Student: How does a binder cover greasy leucine, proline and tryptophan side chains when serines and charged groups lie right beside them? That is the problem at this site on a DUF2288 domain-containing protein from Gammaproteobacteria.

The target sequence is: MPASVDREDRRAAILGATARIEWNSLAPHFARGELLVVDPLLDLVDVAEALTLDDSAAVSGWLQAGQLAAASDSQAADWHQRDPDCLWAVVIRPWVLVQERVQRH

The starting minibinder, 92 residues long, is: SPAEAEAMRYFQQLQNEEALIVLDAKKNLETLDQANAKHDKAFEKYKGLVAEAAAPLSEAKQKEFMDAVTGAKARVEPILKREIAIMKRERQ

Backbone model:
């Protein structure tokens, strides 16, 4: 199969596995150190794809820029308090990626 | 405070390096011994850097940072073990 078709299939699978989720469902993953937070300006599918492909260079770049990071205690406390309805997550073993999407009125 | 910010930066660098250690172990098909050696080296390095940066802080804050460093290692170790075990099964 052409490489571009394989990529589009992979991205579609990631998108299909991406779900809106409440903090209470993420809290166990945070406790196990499995929760990675994705900057709201990044495309969650791009990050998930890079992790799926073991793309060390892309992942390192986001980590160094602070655009990808392990969830901190303060982030967890904030989400616990606010219980926002705009958290989106996808599982890329061993990680759960989460992104709070900014909503405007 | 500047000292607190620096200690937090070193702690985040440890967590960043740990995420890359997991990724590289999968990518390079490392043994558990190889991945643990890299993790132990990163842990000892950043344990020292965090301790040094946190030294001007209160005893309570120093303990907070050192507990965080220890906790990060404890959470990643089973992740490495599980991922490497999965890779061995998939290669058979």
């Amino acid at each position: 199969m052409p490489a571009s078709v394989d990529r589009e299939d992979r991205r579609a699978a990631i998108l299909g596995a991406t779900a809106r989720i409440e903090w209470n469902s993420l809290a166990p993953h945070f406790a196990r150190g499995e929760l990675l937070v994705v900057d709201p300006l990044l495309d969650l599918v791009d990050v998930a794809e890079a992790l799926t492909l073991d793309d060390s260079a892309a992942v390192s770049g986001w980590l160094q820029a602070g655009q990808l990071a392990a969830a901190s205690d303060s982030q967890a406390a904030d989400w616990h308090q606010r219980d926002p309805d705009c958290l989106w997550a996808v599982v890329i073993r061993p990680w759960v990626l989460v992104q709070e999407r900014v909503q405007r009125h | 405070s500047p000292a607190e910010a620096e200690a937090m930066r070193y702690f985040q660098q440890l967590q960043n390096e740990e995420a890359l250690i997991v990724l590289d172990a999968k990518k390079n098909l490392e043994t558990l011994d190889q991945a643990n050696a890299k993790h132990d080296k990163a842990f000892e390095k950043y344990k020292g850097l965090v301790a040094e940066a946190a030294a001007p802080l209160s005893e309570a804050k120093q303990k907070e940072f050192m507990d965080a460093v220890t906790g990060a290692k404890a959470r990643v170790e089973p992740i490495l073990k599980r991922e490497i075990a999965i890779m061995k099964r998939e290669r058979q």

Tutor: It has to shield nonpolar surface from water while leaving polar groups a partner or access to solvent. This binder meets the site with helices 1 and 3. All structures and binding effects here are inferred by computation, not observed. Each mutant is compared with the template, the best design so far.

Student: Binder K26, in helix 1, hydrogen-bonds to the backbone of target R93, close to that arginine's positive charge. What does K26->Y do?

Tutor: It is predicted to impair binding greatly, and no reliable arrangement of the complex emerges. Tyrosine's rigid ring may be unable to place a hydrogen-bond donor where the flexible lysine does.

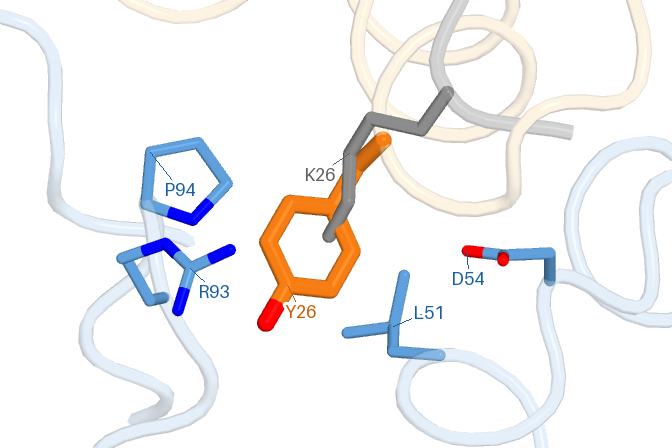
K26->Y is overlaid on the template's pose near target L51, D54, R93 and P94, with the old side chain gray, the new one orange and target residues blue. Here and below, any dashes link polar atoms that lie close in one sampled model; some don't hold up in repeat predictions, and the text doesn't count them.

Student: And reversing that charge with K26->E?

Tutor: That is expected to hurt badly, leaving the binder's placement uncertain. Glutamate could attract target R93, but it cannot donate a hydrogen bond to a backbone carbonyl, which may matter more.

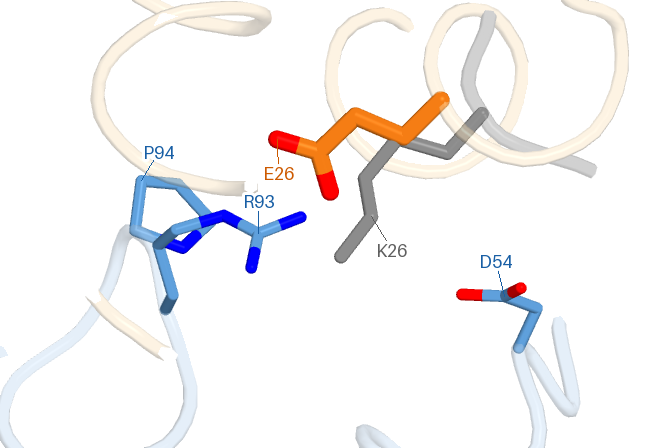
K26->E is overlaid on the template's pose beside target D54, R93 and P94.

Student: Binder L23, a turn earlier, rests against target D54, S56 and V59. What about L23->R?

Tutor: The substitution is predicted to be severely damaging, with no dependable docking. Although target D54 offers an opposite charge, arginine is probably too long and too polar for this spot.

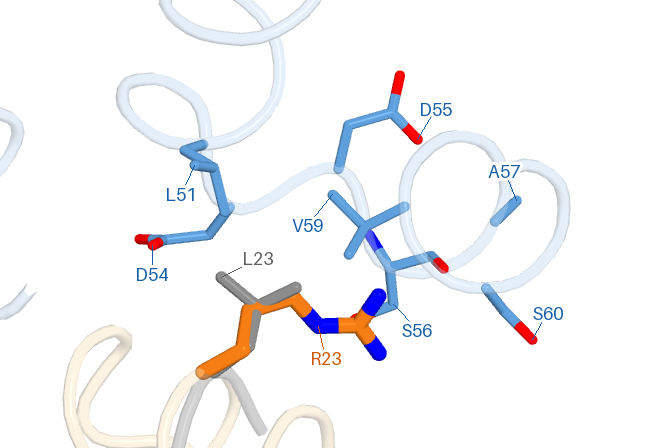
L23->R is superimposed on the template's pose among target residues including D54, S56 and V59.

Student: Back at the lysine that bonds to target R93's backbone, how does K26->L fare?

Tutor: It is predicted to impair binding sharply, and the binder finds no convincing position. All three replacements remove the like-charge pairing, so I infer that the lysine's amino group gives more than any repulsion costs.

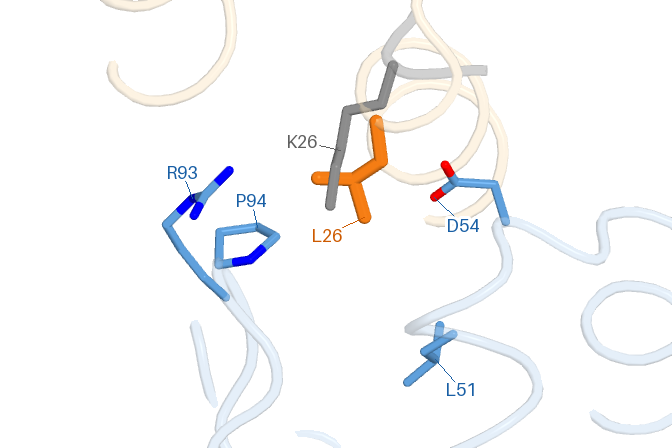
K26->L is overlaid on the template's pose near target L51, D54, R93 and P94.

Student: Binder L20, in helix 1, lies against target S60 and L63. What happens with L20->F?

Tutor: This mutant is expected to hurt binding a great deal, and its contacts cannot be assigned reliably. Both residues are hydrophobic, so the likely difficulty is fitting a broad, flat ring against the target helix.

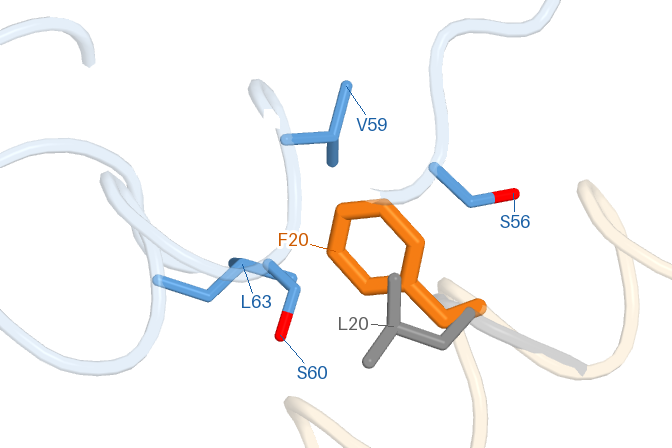
L20->F is superimposed on the template's pose beside target S56, V59, S60 and L63.

Student: In helix 3, binder R82 forms a salt bridge with target E34. What does R82->H do?

Tutor: It is predicted to impair binding, though less drastically. H82 makes no lasting target contact, and binder K26 no longer sits near the charge of target R93. Histidine is shorter and mostly neutral, so the lost bridge may contribute in this template, as may a shift in the neighboring interface.

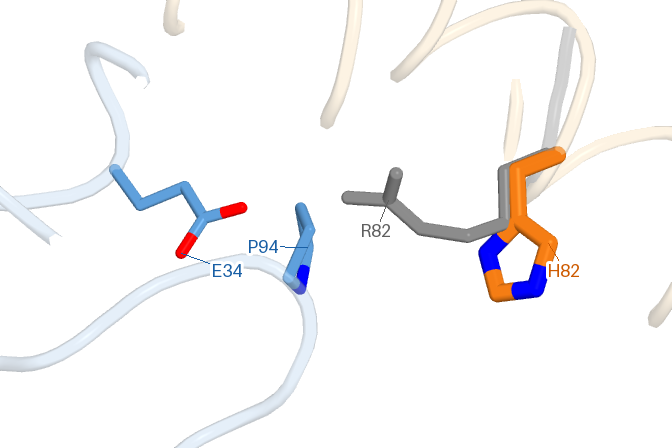
R82->H is shown with target E34 and P94.

Student: What about L20->F/K27->Y? The leucine touches target S60 and L63, and the lysine, further along helix 1, touches target D54.

Tutor: Together they are predicted to be highly damaging, and no trustworthy complex results. L20->F alone behaves similarly, so this says little about the tyrosine except that it offers no rescue.

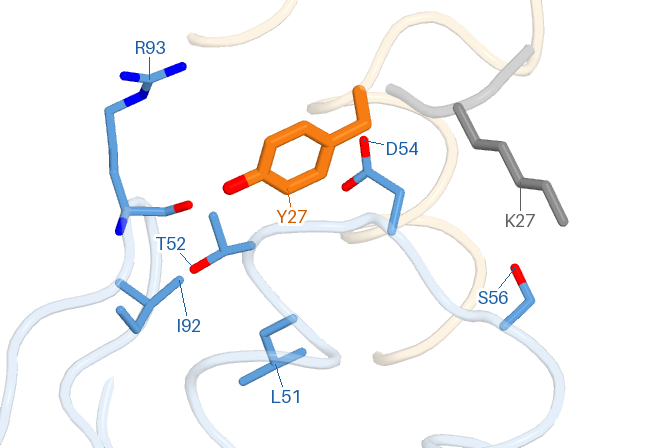
K27->Y is overlaid on the template's pose near target residues including D54, S56 and R93.

Student: And L23->E, at the leucine facing target D54, S56 and V59?

Tutor: It is expected to hurt severely, with the binding geometry unresolved. A carboxylate here could repel target D54. Since arginine also fares poorly, the shared problem may be burying a long, charged side chain.

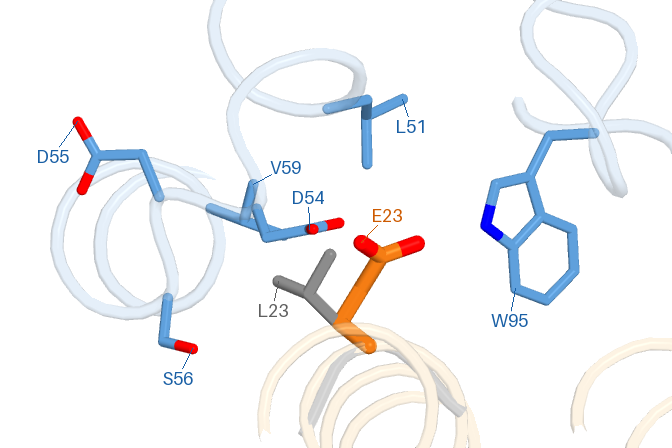
L23->E is superimposed on the template's pose among target residues including D54, S56, V59 and W95.

Student: Binder R75, in helix 3, leans on target R32 and G33. What does R75->V do?

Tutor: Valine is predicted to impair binding greatly, and the model settles on no clear placement. It probably cannot reach the surface that arginine's long chain covers, and it also favors helices less. The starting design remains the template.

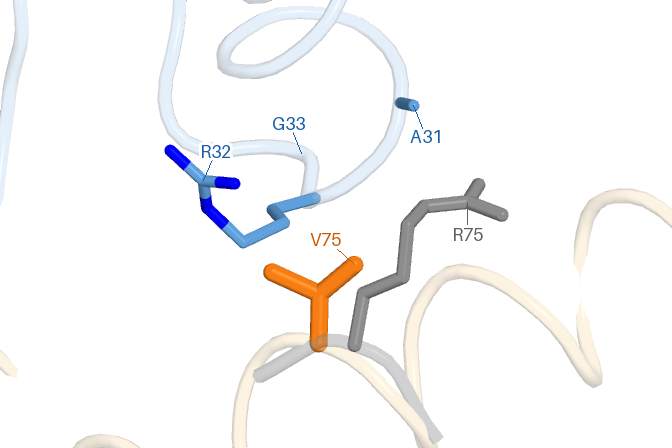
R75->V is shown with target A31, R32 and G33.

Student: How about L14->F/L23->V in helix 1? Binder L14 has no stable target contact, while L23 meets target D54, S56 and V59.

Tutor: The pair is predicted to improve binding greatly and becomes the template. F14 still makes no regular contact, while V23 keeps target D54 and S56 but gives up V59. A compact nonpolar residue may let the helix seat better, or phenylalanine may stabilize the binder itself. Neither substitution appears alone, so neither can take the credit.

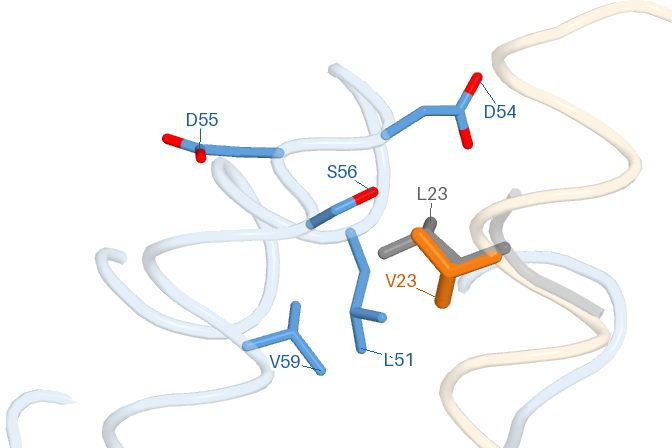
L23->V is shown with target L51, D54, D55, S56 and V59.

Student: Binder A68, in helix 3, has no consistent partner on the target. What about A68->K?

Tutor: It is predicted to be tolerated, with essentially no change, and is not carried forward. K68 does form a salt bridge with target D73. The cost of shedding water and immobilizing a lysine may cancel the attraction.

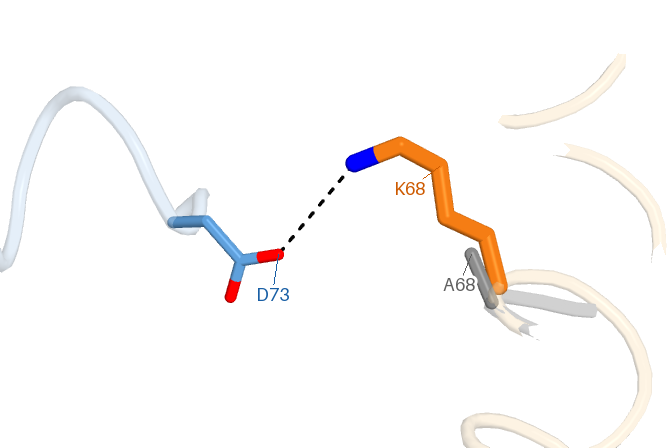
A68->K is shown with target D73.

Student: Binder D24, in helix 1, hydrogen-bonds to target S56. What does D24->N do?

Tutor: It is expected to hurt, so aspartate stays. N24 still bonds to target S56, so the contacts alone do not explain the difference. A charged carboxylate may simply accept the serine's hydrogen bond better than a neutral amide.

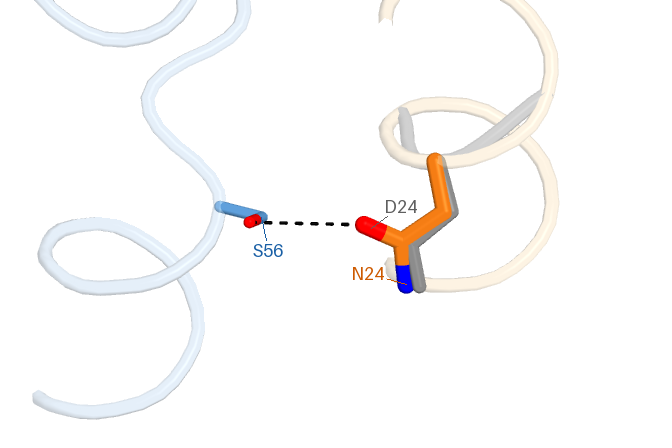
D24->N is shown with target S56.

Student: Binder K88, late in helix 3, makes no sustained target contact. What happens with K88->E?

Tutor: This reversal is predicted to be advantageous and joins the template. E88 also lacks a target partner, and binder K27 loosens its contact with target D54, so the interface offers no evident explanation. Better charge balance among the binder's nearby lysine and arginines is one possibility.

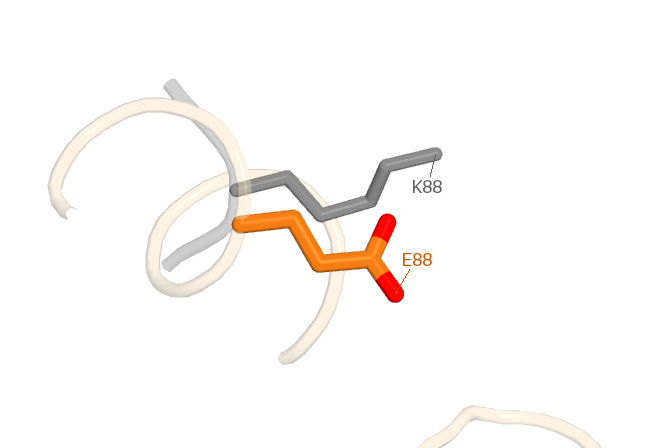
K88->E is shown with no target residue close enough to draw.

Student: And K27->Y/E83->F? Binder K27 now only grazes target D54 and S56. Binder E83, in helix 3, lies against target R93 and P94 and forms a salt bridge with that arginine.

Tutor: The combination is predicted to impair binding severely, yields no credible docking, and is dropped. Losing the acidic partner of target R93 is a plausible cause, but the tyrosine could contribute too, since neither substitution is isolated.

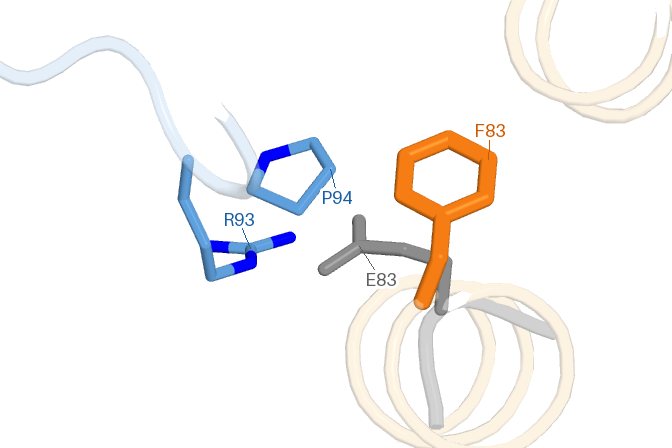
E83->F is overlaid on the template's pose beside target R93 and P94.

Student: Binder A19, in helix 1, touches target W95. What does A19->I do?

Tutor: It is expected to help, and this mutant becomes the template. I19 keeps target W95 and also reaches L36 and L63. The larger side chain probably fills hydrophobic space that alanine's methyl group leaves open.

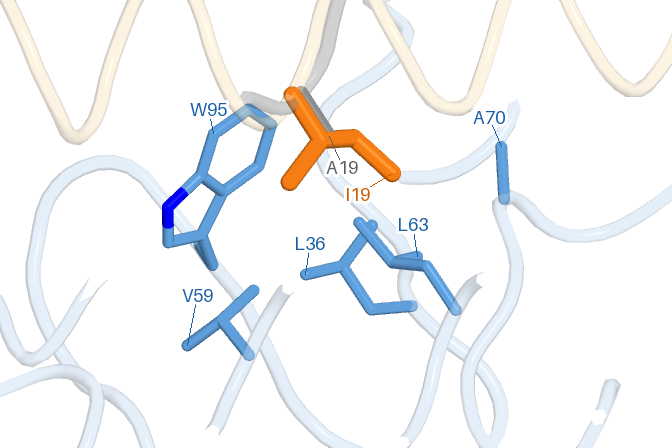
A19->I is shown with target L36, V59, L63, A70 and W95.

Student: In this template, binder R82 only brushes target E34. What about R82->F?

Tutor: It is predicted to be tolerated, leaving binding about the same, so arginine stays. F82 has no persistent target contact. With the salt bridge already faded, there may be little to lose. R82->H starts from a different template, so the two do not directly compare histidine with phenylalanine.

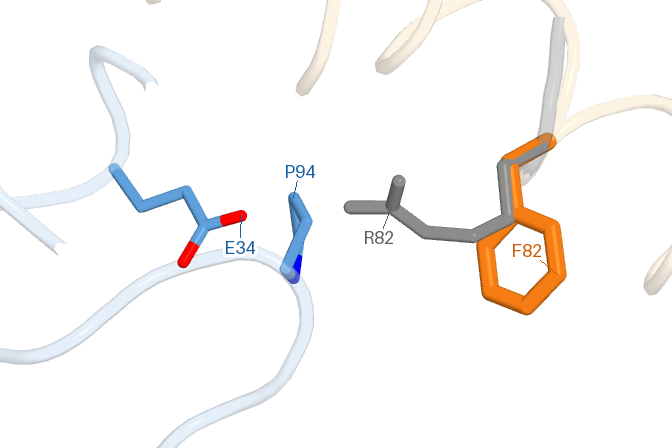
R82->F is shown with target E34 and P94.

Student: Which design ranks highest overall?

Tutor: The one carrying L14->F/A19->I/L23->V/K88->E. Together these are predicted to improve binding greatly over the start, and the interface is modelled with confidence.

Its sequence is: SPAEAEAMRYFQQFQNEEILIVVDAKKNLETLDQANAKHDKAFEKYKGLVAEAAAPLSEAKQKEFMDAVTGAKARVEPILKREIAIMERERQ

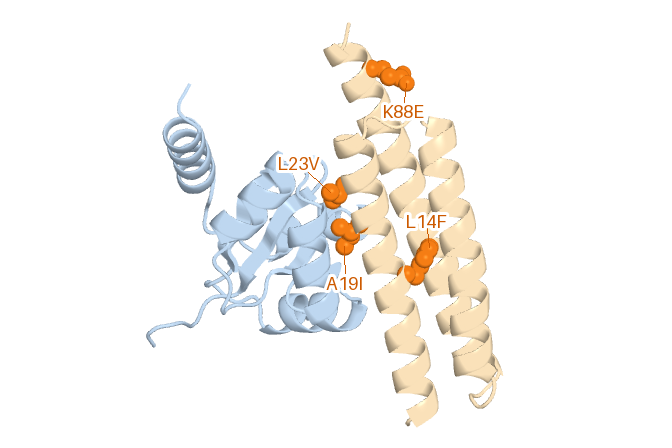
The whole final complex is shown with the target pale blue, the binder pale orange and side chains that differ from the start as orange spheres.

Student: So what does this target want from a binder?

Tutor: The predictions favor a carefully sized nonpolar face on helix 1: I19 against target L36, L63 and W95, L20 against target V59, S60 and L63, and a compact V23 beside target D54 and S56, though the valine is supported only together with F14. Around that face they favor charged hydrogen-bonding groups, with binder K26 reaching the backbone of target R93 and binder D24 meeting target S56.

On helix 3, they favor the long R75 over target R32 and G33 and, less certainly, an acidic E83 beside target R93. Away from the interface, glutamate is preferred to lysine at binder position 88. Binder Q15, N16, V22, I79 and I86 also make modelled contacts, but no mutant probes them, and K27 never changes alone.

The predictions argue against charge at binder position 23, phenylalanine at 20, valine at 75, a neutral amide at 24, and replacing K26 merely because a like charge lies nearby.